The surface we are looking at is a patch of beta strands, flanked by helices and loops, that mixes charged, polar and hydrophobic side chains. It belongs to phosphopantetheine adenylyltransferase from Actinomycetes, and our binder is a nanobody that covers it. Every structure and every effect on binding here is computed, not measured.

The target sequence is: MRRAVCPGSFDPLHNGHVEVIARASNLFDEIIVAVSTNYAKSHRFDADTRIEMIRETVSSLQGISVVPMGDGLLAEFCRKAGANAIIKGLRNTTDLNYEMPMAAMNRHLTGVETVFLPTDGRYAHLSSSLIKEVSQLGGDVSEFVPRAVMRRLAESTGA

The starting nanobody is: QLQLQESGPGLVKPSETLSLTCTVSGGSVDSGTSDWSWIRQPPGKGLEWIGHIIGAEFTDYNPSLKNRVTISVDTSKNQFSLKLSSVTAADTAVYYCARTRGKRLYFDSRGQGTLVTVSS

We number each chain sequentially, without an antibody scheme. At the outset, the binder's CDR2 lays Ile54 against target Ile32 and Ala81, and Phe58 against target Val67, Phe77, Lys80 and Ala81. Binder Asp60 forms a salt bridge with target Arg55. CDR1 and CDR3 reach toward the target's N-terminus and its Glu30. Each round makes replacements in the best design so far, which we call the working design, and is judged against it.

We begin with Y61W, in CDR2, and predicted affinity stays about level. Tyrosine only grazes target Arg55, whereas tryptophan rests against it. The extra contact brings no evident benefit, so Tyr61 stays.

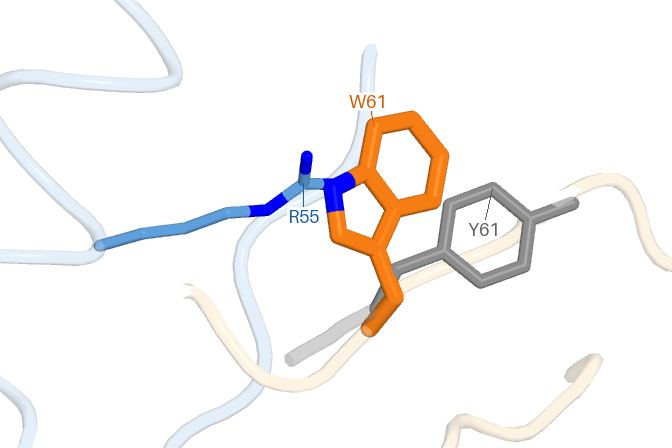
Y61W beside target Arg55, with the old side chain gray, the new one orange and target residues blue. Throughout, dashed lines are the polar contacts of just the one model drawn; only those that persist from model to model count as bonds in the text.

Round two tries Y61E, which outperforms the working design in silico. Glutamate forms a salt bridge with target Arg55, suggesting that this arginine rewards an opposite charge more than a larger ring. We carry Glu61 forward.

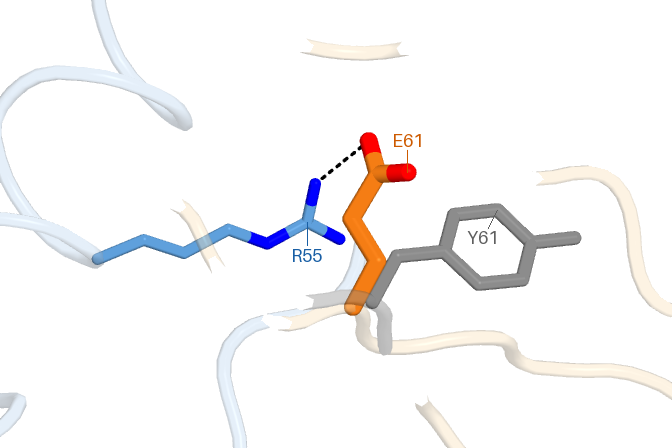
Y61E beside target Arg55.

Round three combines T33G, D35N, E61Y and K103R, and predicted affinity hardly moves. The Gly33 backbone gains a hydrogen bond to target Arg3, and Arg103 settles against target Gln62. Asn35 hydrogen-bonds to target Arg3 and Glu30, where aspartate had a salt bridge to the first and a like charge close to the second. Tyr61 gives up the bridge to target Arg55. Gains may be cancelling that loss, and we keep none of these replacements.

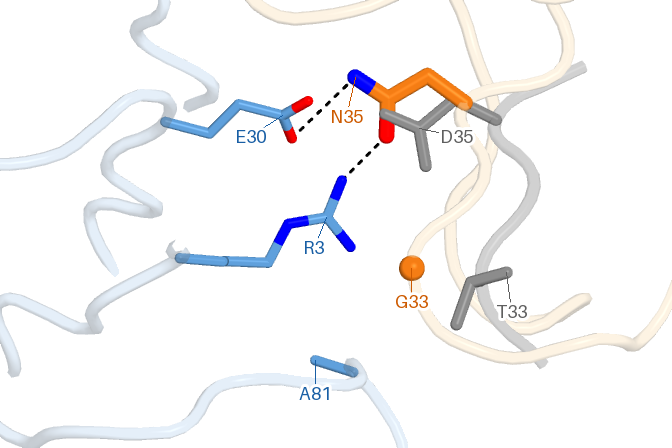
D35N and T33G with target Arg3, Glu30 and Ala81.

Next comes I54Q, in CDR2, and predicted affinity falls sharply. Isoleucine sat against target Ile32 and Ala81; with glutamine, the binder cannot be placed reliably. A polar amide probably suits this hydrophobic spot poorly, and Ile54 stays.

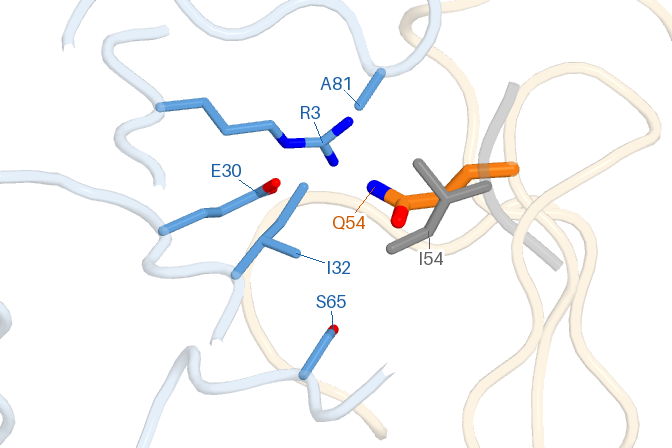
I54Q laid onto the earlier design's pose, with target Arg3, Glu30, Ile32, Ser65 and Ala81.

With T33R, in CDR1, round five matches the working design in silico. Threonine has no lasting target contact here, and arginine merely brushes target Gly82, so we keep threonine.

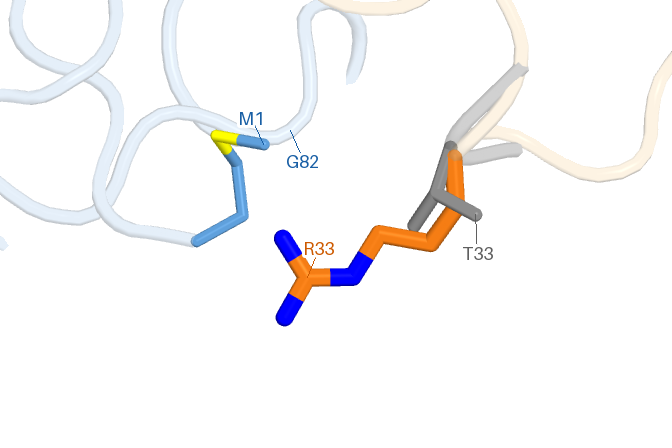
T33R near target Met1 and Gly82.

One position along, S34D leaves predicted affinity essentially unchanged. Neither serine nor aspartate holds a contact with the target, and the replacement is set aside.

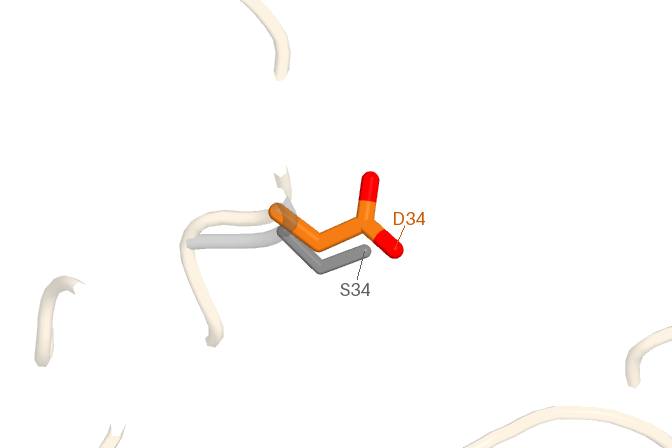
S34D, with no target residue close enough to draw.

Round seven moves to CDR3 with G102Y, which underperforms in silico. The backbone hydrogen bond to target Glu30 survives, and the ring adds contact with target Met1 and Asp29. Those contacts do not explain the loss. Gly102 stays.

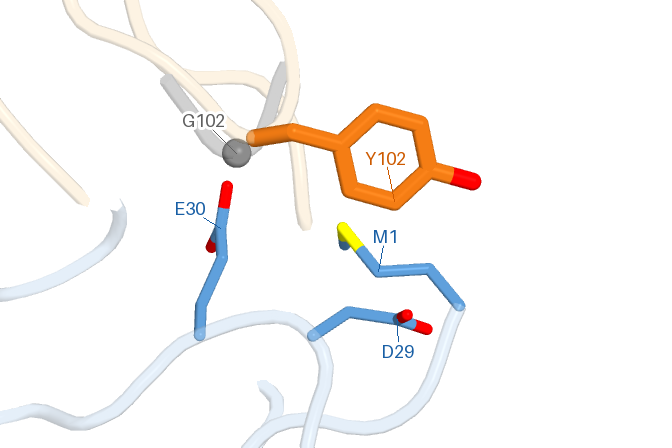
G102Y with target Met1, Asp29 and Glu30.

Round eight brings D35N, E61Y, K103R and Y106D together, and the computed result is roughly a tie. Asn35 again hydrogen-bonds to target Arg3 and Glu30, Arg103 bonds to target Gln62, and the backbone of binder Gly32 reaches target Arg3. Against that, position 61 loses its salt bridge and binder Ile54 loses touch with target Ala81. Position 106 makes no steady contact either way. This looks like another trade, and the working design stands.

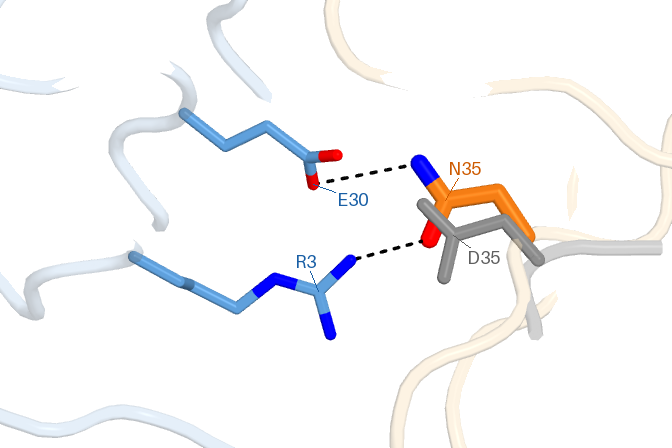
D35N with target Arg3 and Glu30.

In round nine we have G102H, and predicted affinity falls. Like tyrosine, histidine keeps the backbone bond to target Glu30 and leans on target Met1 and Asp29. Perhaps the loop needs glycine's small size or its backbone freedom. We retain glycine.

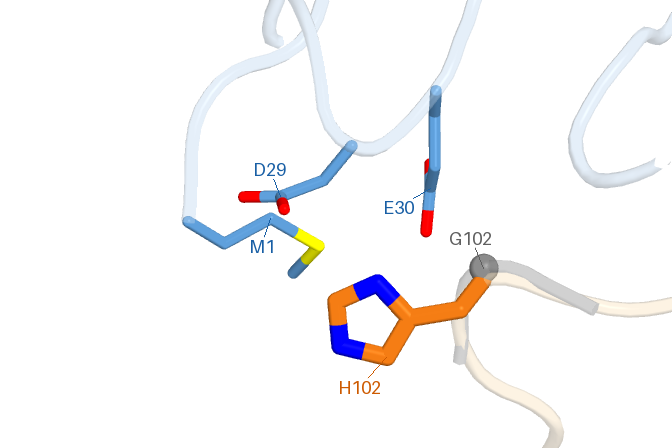
G102H with target Met1, Asp29 and Glu30.

Round ten makes D35R, in CDR1, and predicted affinity rises steeply. Aspartate paired with target Arg3 but sat close to the negative charge of target Glu30. Arginine forms a salt bridge with Glu30 instead, and elsewhere binder Arg104 gains a hydrogen bond to the backbone of target Ile64. Turning repulsion from Glu30 into attraction plausibly outweighs the lost pairing. Arg35 joins the working design.

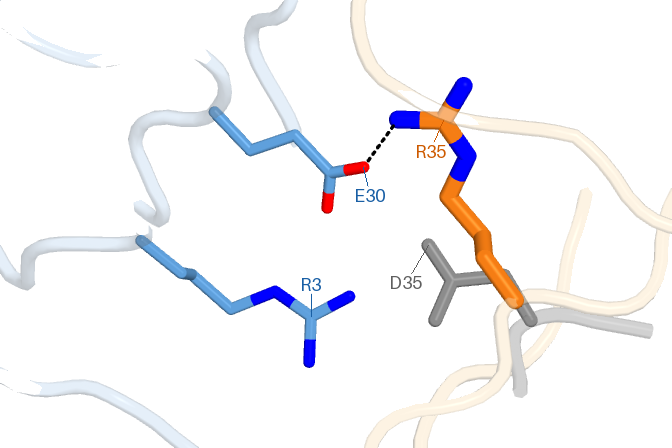
D35R with target Arg3 and Glu30.

Then K103G, in CDR3, performs about the same in silico. Lysine now lies against target Gln62, while glycine only skims Gln62 and Gly63. That contact seems to matter little, and the replacement is not adopted.

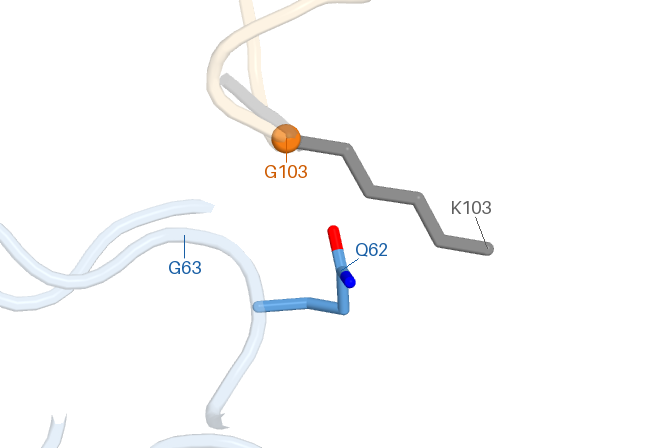
K103G near target Gln62 and Gly63.

Round twelve combines S31D, G32H, T33R and K103G, and the set outperforms the working design in silico. Where Gly32 hardly reached target Lys80, His32 rests on it, hydrogen-bonds to the backbone of target Arg79, and uses its own backbone to bond with target Arg3. Thr33 had by now acquired a backbone bond to Arg3 and contact with target Gly82. Arg33 keeps that bond and exchanges the contact for hydrogen bonds to target Asn84 and the Met1 backbone.

Asp31, like the serine before it, has no steady partner, Gly103 loosens contact with target Gln62, and binder Arg104 gains a bond to the backbone of target Ser59. The richer CDR1 network is a plausible cause, but we cannot credit any single replacement. All four go forward.

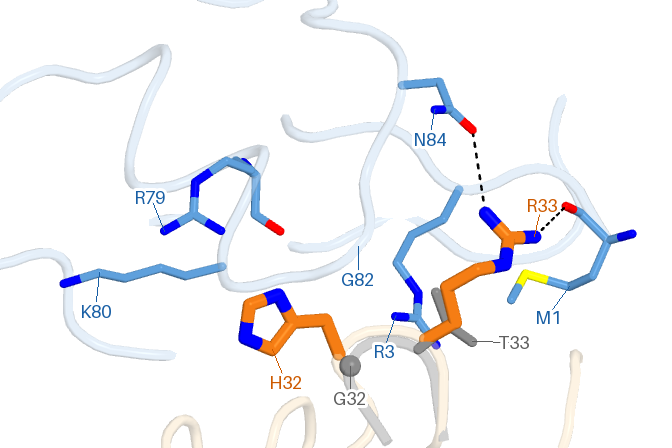
T33R and G32H with target Met1, Arg3, Arg79, Lys80, Gly82 and Asn84.

Round thirteen tries G102R, and predicted affinity falls a long way. Arginine keeps the backbone bond to target Glu30, and adds a salt bridge with target Asp29 and a backbone-to-backbone bond with target Gly63. Meanwhile, binder His32 loses its bond to target Arg79. Three different side chains have now added contacts here and fared worse, which suggests that bulk at this position disturbs the wider fit. Glycine remains.

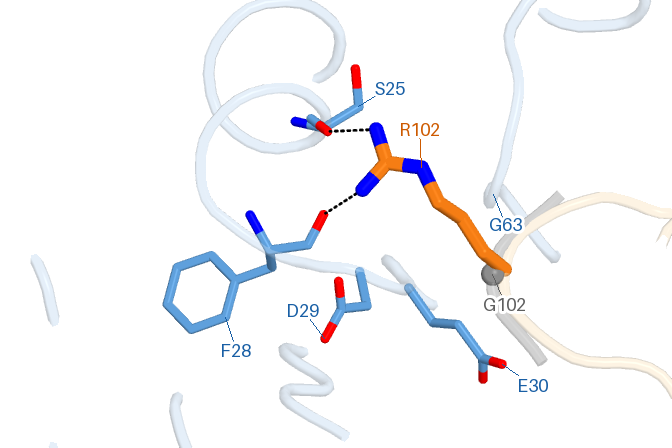
G102R with target Ser25, Phe28, Asp29, Glu30 and Gly63.

Back in CDR2, H52Q underperforms in silico by a wide margin. Both residues hydrogen-bond to target Ser65, so that bond does not explain the difference. Binder Arg35 now sits near the like charge of target Arg3, hinting that the histidine ring helps organize its surroundings. We keep His52.

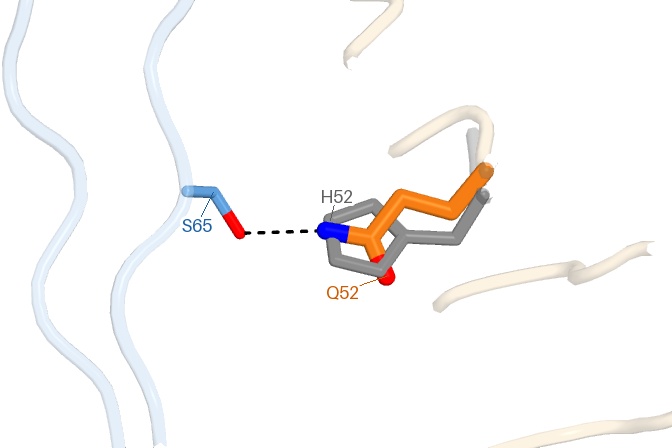
H52Q beside target Ser65.

Round fifteen makes R35H, D60W, E61W and G102H, and predicted affinity falls heavily. No trustworthy binding pose emerges. The set removes the side chains that bridged to target Glu30 and Arg55, and includes a replacement at 102 that was already unfavorable alone. We cannot apportion the loss, and all four are dropped.

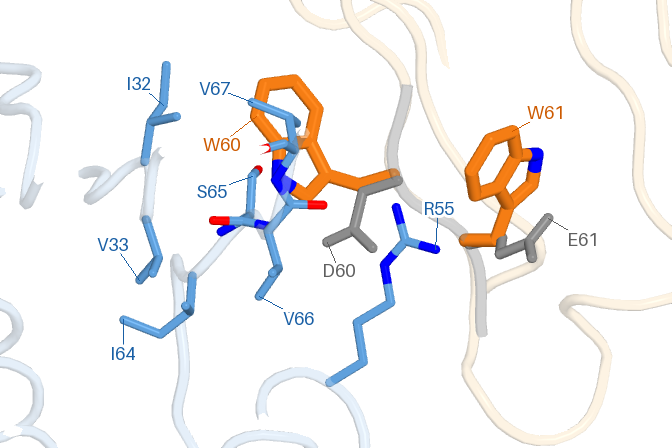
D60W and E61W laid onto the earlier design's pose, with target residues including Arg55, Ser65, Val66 and Val67.

Round sixteen tests R35N, which underperforms in silico. Asparagine hydrogen-bonds to target Arg3 and Glu30 in place of the salt bridge to Glu30, while binder His32 shifts its bond from the backbone of target Arg79 to that of Lys80. Neutral hydrogen bonds appear to be worth less here than the charge pair, so Arg35 stays.

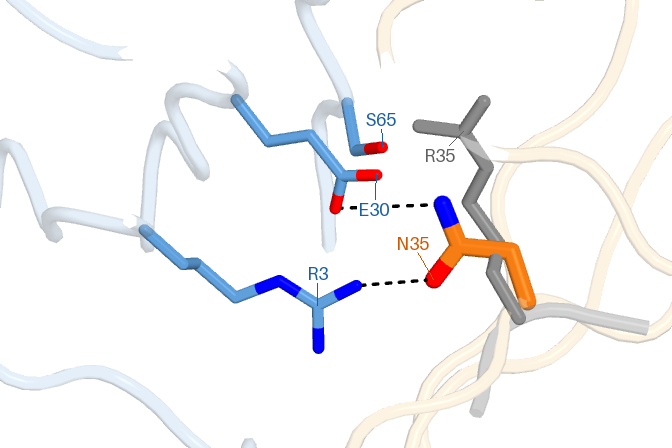
R35N with target Arg3, Glu30 and Ser65.

The best design overall is therefore the one from round twelve, carrying S31D, G32H, T33R, D35R, Y61E and K103G. It far outperforms the start in silico, and its interface is modelled with confidence.

Its sequence is: QLQLQESGPGLVKPSETLSLTCTVSGGSVDDHRSRWSWIRQPPGKGLEWIGHIIGAEFTDENPSLKNRVTISVDTSKNQFSLKLSSVTAADTAVYYCARTRGGRLYFDSRGQGTLVTVSS

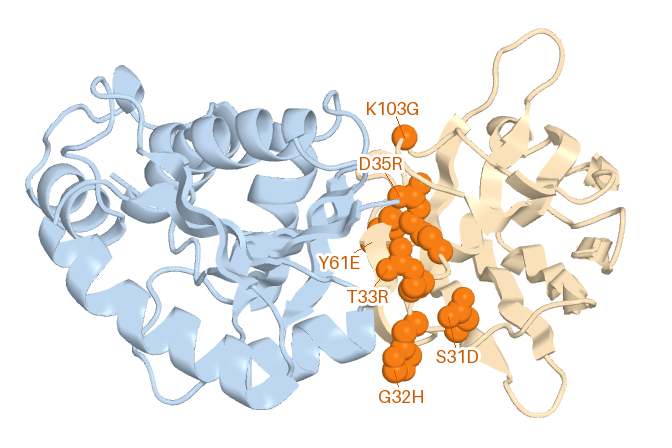
The final complex, with the target pale blue, the binder pale orange and side chains that differ from the start as orange spheres.

So what does this target want from a binder? The predictions favor a hydrophobic center with matched charges around it. In CDR2, that means Ile54 on target Ile32 and Ala81, alongside Phe58, whose role we infer only from its contacts. It also means histidine at 52, and acidic side chains at 60 and 61 facing target Arg55. In CDR1, they favor arginine at 35 opposite target Glu30, with His32 and Arg33 supported as part of a group. In CDR3, they favor glycine at 102, while binder positions 34 and 103 seem tolerant of what was tried.

The predictions argue against a polar amide at 54, glutamine at 52, an acid at 35 and bulky side chains at 102, even when those side chains add contacts of their own.